Student: The target is a glycoside hydrolase family 19 catalytic domain-containing protein, or possibly one domain of it: MSPETLASALQISLARATQWADPLSAAMALYDIDSPMRQAAFLAQCGHECGRFVWLREIWGPTPAQRLYEPFTPKSKALGNSQPGDGFRYRGGGLIQITGRYNYRVTGQKIGVDLEGSPDLIIEPSTAALAAAQFWSDRNFNAYADAGAFLTLSRAINLGNPNSAAMPEGMDDRNLLYTSCKQALGI

The starting design is an 86-residue minibinder: MLDANSPEGRKISLGFMEELMDKLEELETADKEEARKIFKKIDSILDRMEKLFGGQDLGAGSHPSYLNVPSLKELLKDQKKEILDS

Predicted structure:
């Protein structure tokens, strides 16, 4: 995928697209996101989740909600955060906002990058793209993409449940990007 | 006010968010004197965003603190207190 195609697909500057085109292309190829339908759905969801690459890391206060990332709360236990400072260190990161020590470790193991030891690598474009494609692959989202089931996919990503009756957050933006990505990819 | 959910409004709001993220990156290595100057610029960015969008849902990303400009101001007020009052 060229930077020009990515810029058109996500409605971003050519400069921004140049940073991300090769990392995204390599990750999509590695994880069988290899048809225009699969790529359009993947790029639209990633572009929505990180604000077209504008926010790759959770903005930290901490707020009262973010203080719950710290041990020992039910939230921190769910995140696998076990040491003081883990809330900040393993805050949301990358294209899909991976959060928590456990998720950084497991994702890192699957993509071959020590994210637990070096969590700031999650914002590096090649690592960010691999993490997002691995997340997609792990959940078999290609099946939803092949079927054109973009709403179902959006429910899975935003609500954690493809069978939810609720509308996902940001669905208008997800649809706008999906249409734009399909047009840029010739479909 | 601009419509935050229009293509033009979203382009403008994402432009402001990009400026904001650049300033937050500068904070990572700033001493207190530098941080005070950076927060003045952050406050200016947020004020300009609020003039254009008010309290509208910005519709980009899922994090509750990014939902609208007032929420973003509250988040960054907490960060300002942590850095400048420590």
């Amino acid at each position: 995928m060229s930077p020009e195609t990515l810029a058109s697909a996500l409605q971003i500057s050519l400069a921004r697209a140049t940073q991300w085109a090769d990392p995204l292309s390599a990750a999509m190829a590695l994880y069988d996101i290899d048809s225009p339908m699969r790529q359009a759905a993947f790029l639209a969801q990633c572009g929505h989740e990180c604000g077209r690459f504008v926010w790759l890391r959770e903005i930290w206060g901490p707020t009262p909600a973010q203080r719950l990332y710290e041990p020992f709360t039910p939230k921190s236990k769910a995140l696998g955060n076990s040491q003081p400072g883990d809330g900040f260190r393993y805050r949301g990161g990358g294209l899909i906002q991976i959060t928590g020590r456990y998720n950084y470790r497991v994702t890192g193991q699957k993509i071959g990058v020590d994210l637990e030891g070096s969590p700031d690598l999650i914002i590096e474009p090649s690592t960010a793209a691999l993490a997002a494609a691995q997340f997609w692959s792990d959940r078999n989202f290609n099946a939803y993409a092949d079927a054109g089931a973009f709403l179902t996919l959006s429910r899975a990503i935003n609500l954690g449940n493809p069978n939810s009756a609720a509308m996902p957050e940001g669905m208008d933006d997800r649809n706008l990007l999906y249409t734009s990505c399909k047009q840029a990819l010739g479909i | 006010m601009l419509d935050a959910n229009s293509p033009e409004g979203r382009k403008i709001s994402l432009g402001f968010m990009e400026e904001l993220m650049d300033k937050l990156e500068e904070l990572e290595t700033a001493d207190k004197e530098e941080a005070r100057k950076i927060f003045k610029k952050i406050d200016s960015i947020l004020d300009r965003m609020e003039k254009l969008f008010g309290g509208q849902d910005l519709g980009a990303g899922s994090h509750p603190s990014y939902l609208n400009v007032p929420s973003l101001k509250e988040l960054l007020k907490d960060q300002k207190k942590e850095i400048l009052d420590s």

Where do they meet?

Tutor: All structures and binding changes here are computed predictions, not laboratory measurements. The site centres on the target's Val54, Trp55 and Ile59, a hydrophobic stretch of loop covered by the binder's Leu14, Met17, Met21, Ala60, Tyr66 and Leu75. Nearby, binder Arg10 and Glu18 form salt bridges with target Asp173 and Arg16, respectively.

Student: What does the first step, L14G/L76F, do?

Tutor: It is predicted to bind worse than the start. Leu14, in helix 1, rests against target Gly51, Arg52 and Trp55, while Leu76, in helix 3, only grazes target Ile59. Glycine may cost packing and helix stability, but the variant has no reliable pose, and either replacement could be responsible.

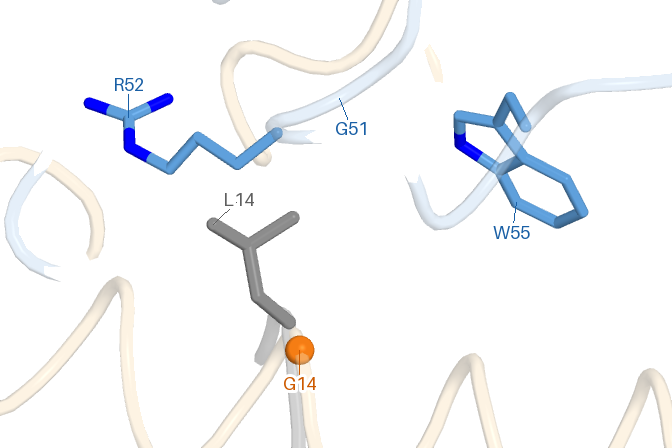
L14G is shown with the old side chain in gray, the new residue in orange, and target Gly51, Arg52 and Trp55 in blue. Dashes in these pictures mark polar contacts in a single prediction; the description keeps to bonds found in a majority of the models.

Student: And L75F?

Tutor: Predicted binding is far worse. Leu75, in helix 3, fits against target Ile59, Trp60 and Thr63, whereas the variant cannot be placed with confidence. A rigid ring may be too bulky there.

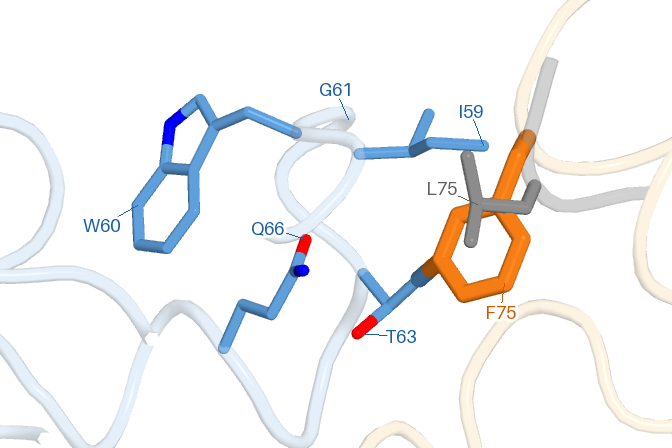
L75F is shown beside target Ile59, Trp60 and Thr63.

Student: What about R10E/D78P?

Tutor: That pair is predicted to bind worse, and its pose is uncertain. Glutamate would turn Arg10's attraction to target Asp173 into repulsion. Asp78 hardly reaches target Pro62, but proline could distort the binder's helix 3. The effects cannot be separated.

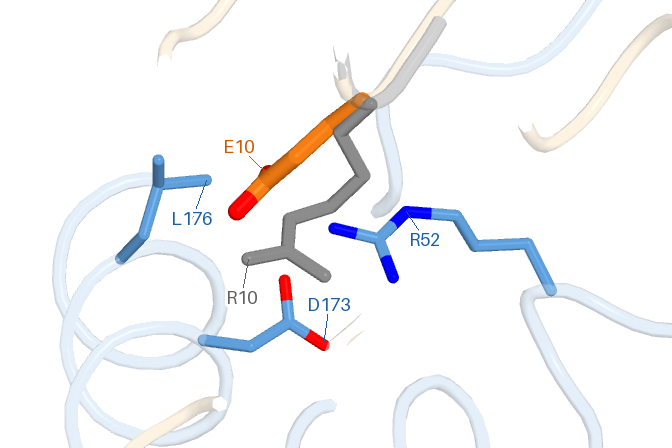
R10E is overlaid on the earlier pose, near target Arg52, Asp173 and Leu176.

Student: How does L14R fare?

Tutor: It is predicted to bind far worse. No dependable pose emerges, but replacing leucine with a positive charge beside target Arg52 plausibly trades packing for repulsion.

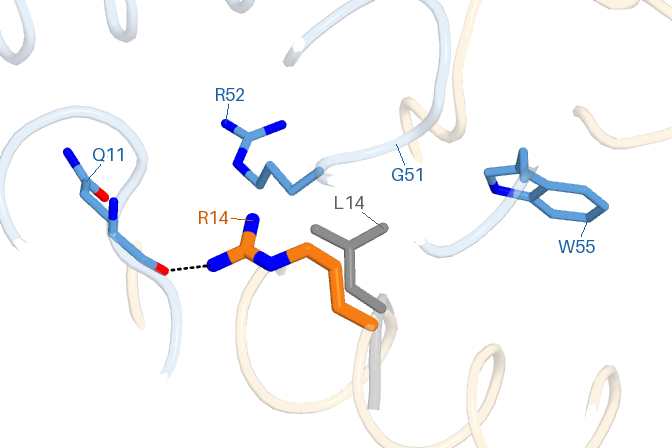
L14R is shown with target Gly51, Arg52 and Trp55.

Student: And L75H?

Tutor: The prediction is worse binding, with no trustworthy placement. Histidine is more polar than leucine and probably suits target Ile59 less well. Both rings fall short here, suggesting that leucine's shape matters.

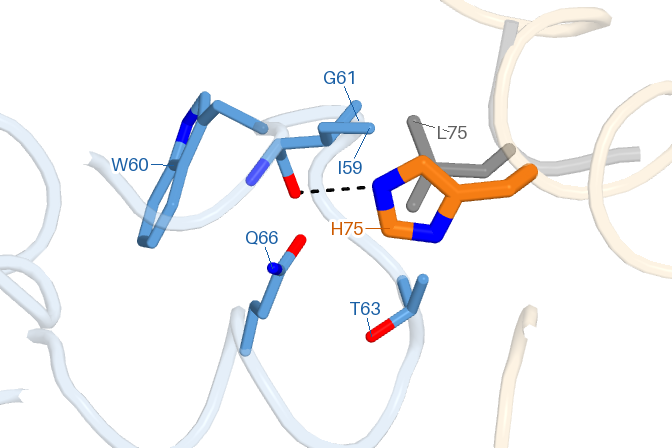
L75H is shown with target Ile59, Trp60 and Thr63.

Student: What happens with Q79F?

Tutor: It is predicted to bind worse, so the start remains the best design so far. Gln79, in helix 3, brushes target Trp60 and Gly61. The phenylalanine variant's pose is too uncertain for contacts to explain the loss.

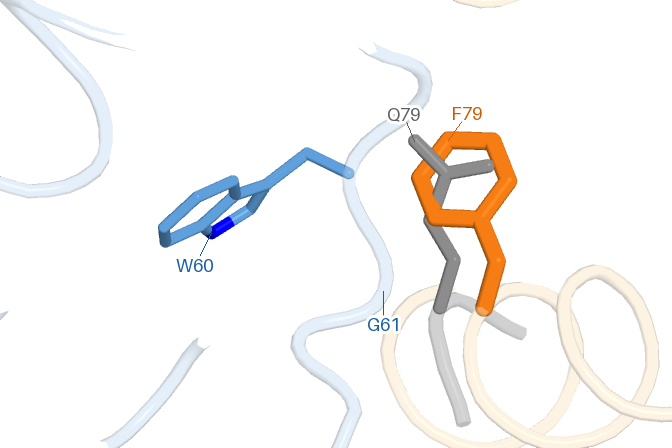
Q79F is shown near target Trp60 and Gly61.

Student: And E82F?

Tutor: This one is predicted to bind better and is carried forward. Glu82, in helix 3, scarcely meets target Gly61, whereas Phe82 lies against target Pro62. Aromatic rings stack well on proline, which may explain the gain.

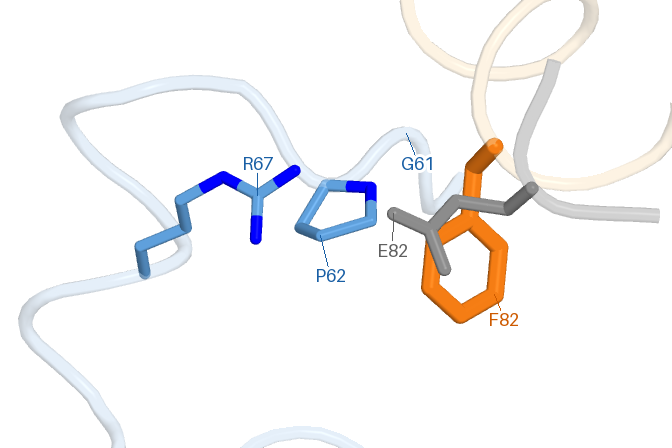
E82F is shown beside target Gly61 and Pro62.

Student: What does G59E do?

Tutor: Binding is predicted to be far worse than for the E82F design. The binder's loop residue Gly59 skims target His48, Gly170 and Asp173. The variant has no reliable pose, but glutamate might crowd that spot or repel the aspartate.

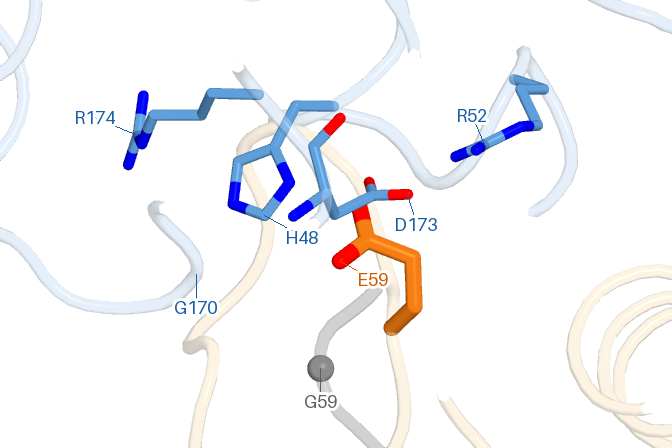
G59E is overlaid on the earlier pose, near target His48, Gly170 and Asp173.

Student: And G61R, in the same binder loop?

Tutor: It too is predicted to bind far worse. Glycine's faint contacts with target His48 and Trp55 give way to a faint one with target Glu49. Binder Met21 loses target Val54, and binder Tyr66 loses its hydrogen bond to target Ile59, so arginine may unsettle the wider fit.

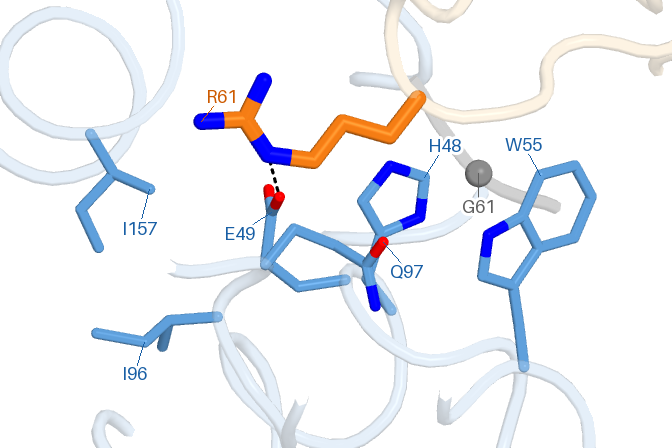
G61R is shown with target His48, Glu49 and Trp55.

Student: How about D78Y?

Tutor: Predicted binding is better, making this the best design so far. Aspartate only skirts target residues Gly61 to Pro64, while tyrosine settles on Thr63 and Pro64, probably helped by its broad ring. The backbones of binder Gly59 and Gly61 gain hydrogen bonds to target Arg52 and His48, although binder Arg10 and Leu14 lose some packing.

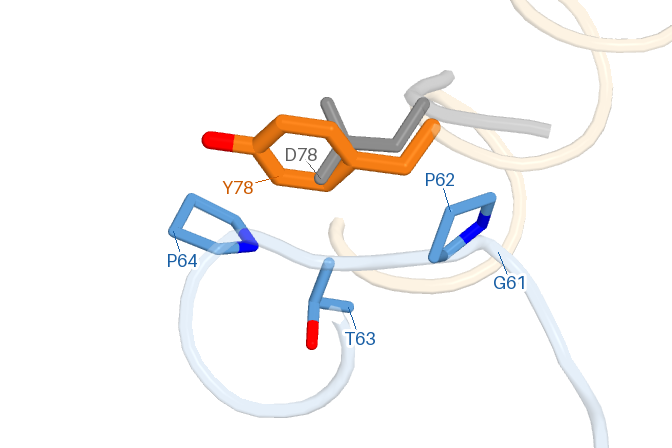
D78Y is shown beside target Thr63 and Pro64.

Student: What comes of L67K?

Tutor: It is predicted to bind far worse. The loop residue Leu67 has no lasting target contact, and lysine adds a salt bridge to target Glu169. However, the backbone hydrogen bonds just gained disappear, which may outweigh it.

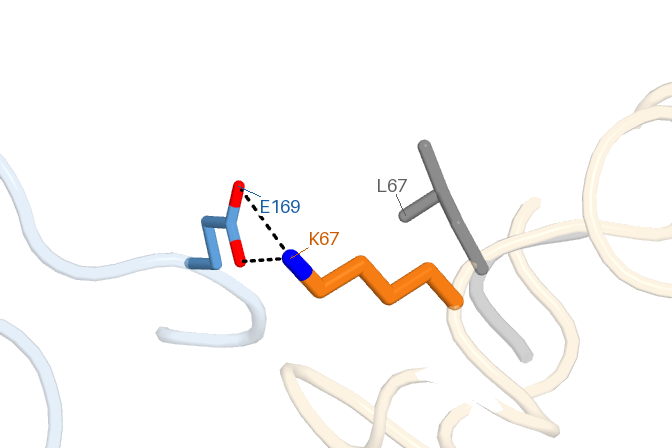
L67K is shown with target Glu169.

Student: And L14E?

Tutor: Far worse binding is predicted. Leucine's packing against target Arg52 is exchanged for a salt bridge to target Arg16. With either charge faring badly, position 14 seems to need a nonpolar side chain.

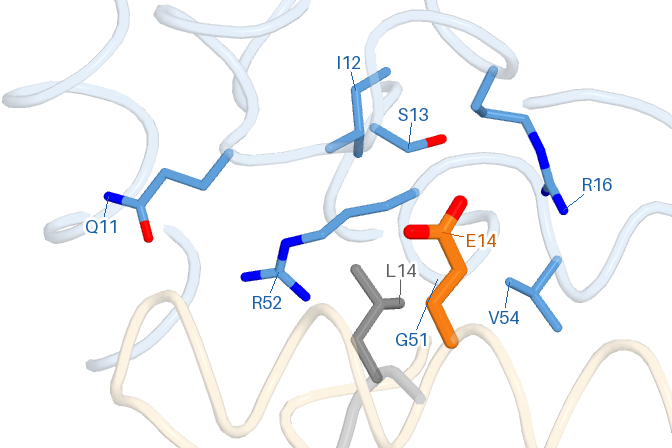
L14E is shown near target Arg16 and Arg52.

Student: What about M21A/L24F?

Tutor: Together they are predicted to bind better, and both are kept. In helix 1, Met21 covers target Val54, Trp55 and Ile59, while alanine retains only Trp55. Leu24 meets target Ile59, and phenylalanine reaches Trp55 too. Binder Ser62 also gains hydrogen bonds to target Glu49. The smaller residue may make room for the larger, though neither is tested alone.

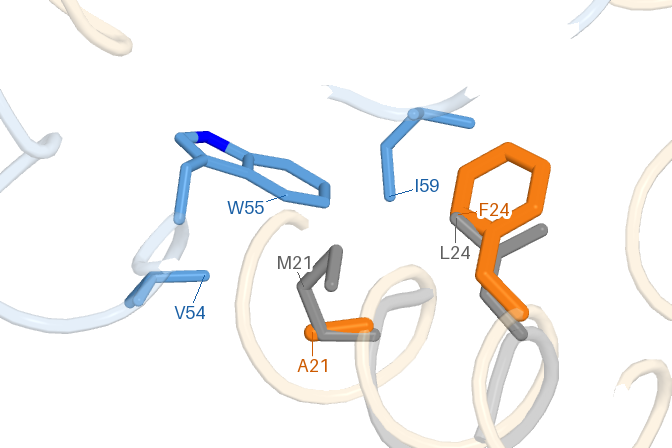
M21A/L24F is shown with target Val54, Trp55 and Ile59.

Student: How does L67K/Q79M fare?

Tutor: It is predicted to bind better and becomes the best design so far. Lys67 again pairs with target Glu169. Position 79 swaps a hydrogen bond to target Trp60's backbone for packing against target Ile59. L67K alone was unfavorable earlier, but the surrounding design has also changed, so methionine cannot simply take the credit.

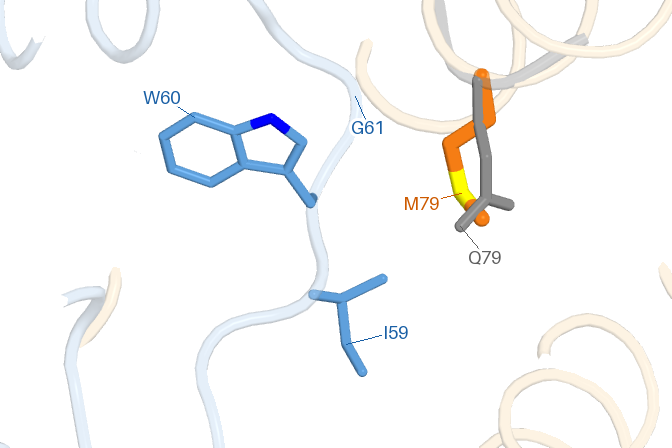
Q79M is shown beside target Ile59, Trp60 and Gly61.

Student: And Y66F?

Tutor: That replacement is predicted to bind far worse. The loop residue Tyr66 lies against target Trp55 and Ile59 and hydrogen-bonds to the latter's backbone. Phenylalanine keeps only the Ile59 packing, the pose shifts, and binder Ala60 and Ser62 lose hydrogen bonds. The hydroxyl appears to anchor this loop.

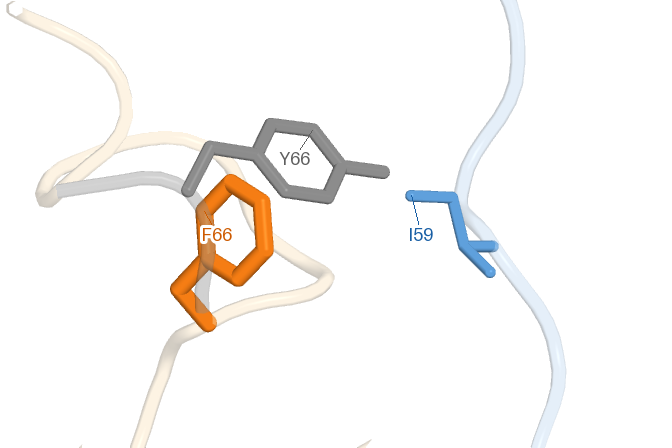
Y66F is shown at target Ile59, with the old binder overlaid on the new pose.

Student: What does N5L/M79Y do?

Tutor: Predicted binding is far worse. Asn5, in a loop, rests on target Leu176, which leucine only grazes. Tyr79 keeps methionine's contact with target Ile59, but binder Phe82 comes off target Pro62. A ring at 79 may crowd its neighbors, consistent with Q79F, though N5L could contribute.

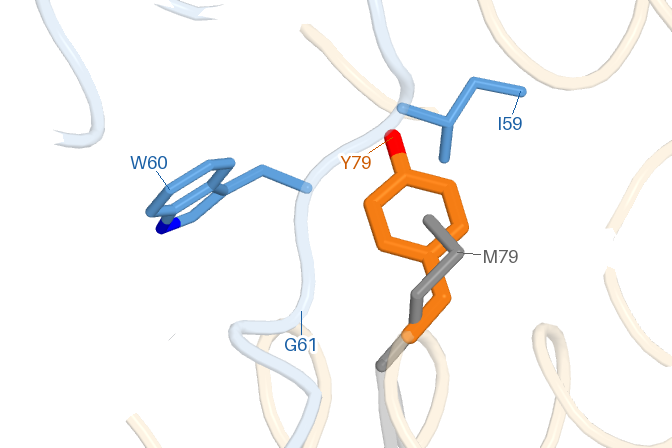
M79Y is shown with target Ile59, Trp60 and Gly61.

Student: And E18D/L20P?

Tutor: The pair is predicted to bind far worse. Aspartate preserves the salt bridge to target Arg16, while position 20 loses a marginal contact with target Trp55. Binder Asn5 and Arg10 lose contacts too. Proline may disrupt helix 1, but this step does not isolate it.

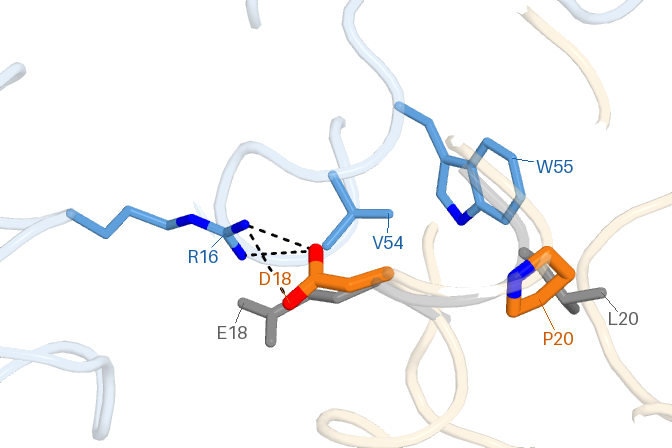
E18D/L20P is shown near target Arg16, Val54 and Trp55.

Student: What about E33K/M79Q?

Tutor: It is predicted to bind worse. Position 33, in helix 2, has no persistent target contact either way. Gln79 regains its hydrogen bond to target Trp60 and meets target Gly61, but gives up packing on target Ile59. That suggests methionine suits the site better, although the charge reversal might act indirectly.

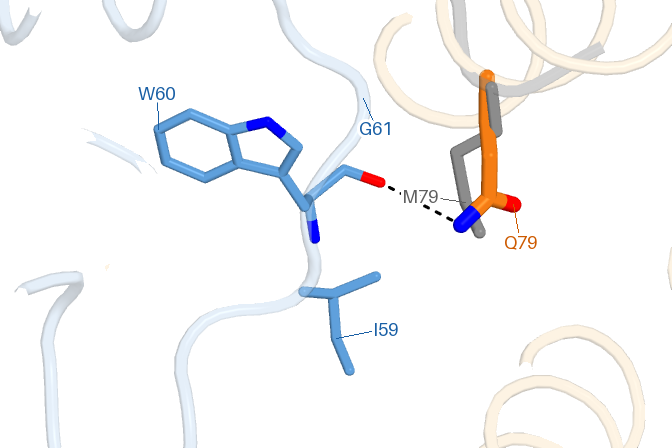
M79Q is shown beside target Ile59, Trp60 and Gly61.

Student: Which design ranks best overall?

Tutor: The one carrying M21A/L24F/L67K/D78Y/Q79M/E82F, which has a confidently modelled interface and is predicted to bind far better than the start: MLDANSPEGRKISLGFMEELADKFEELETADKEEARKIFKKIDSILDRMEKLFGGQDLGAGSHPSYKNVPSLKELLKYMKKFILDS

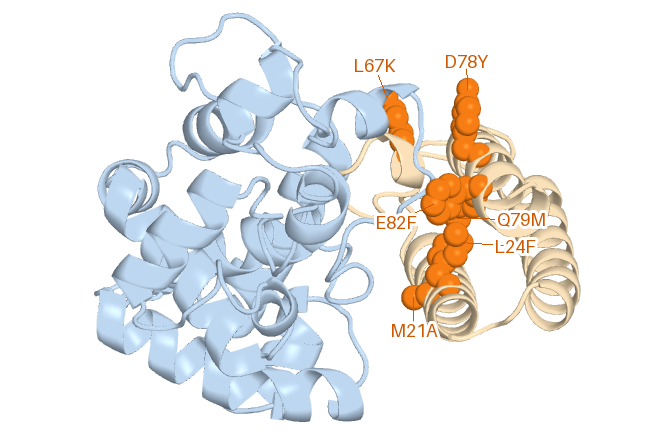
The whole complex is shown with the target in pale blue, the binder in pale orange, and side chains that differ from the start as orange spheres.

Student: So what does this target want from a binder?

Tutor: The predictions favor nonpolar cover for target Val54, Trp55 and Ile59, supplied by binder Met17, the small and large pairing of Ala21 and Phe24, and aliphatic Leu75 and Met79. They favor aromatic rings at binder positions 78 and 82, against the target's stretch from Gly61 to Pro64, along with leucine at 14 and tyrosine, with its hydroxyl, at 66.

Around that core, binder Ser62 hydrogen-bonds to target Glu49, and binder Arg10, Glu18 and Lys67 pair with target Asp173, Arg16 and Glu169. A new salt bridge does not ensure better predicted binding when packing or hydrogen bonds are lost with it. In the binder, the predictions argue against charges at 14, rings at 75 and 79, large charged residues in place of Gly59 or Gly61 and, less certainly, proline within the helices.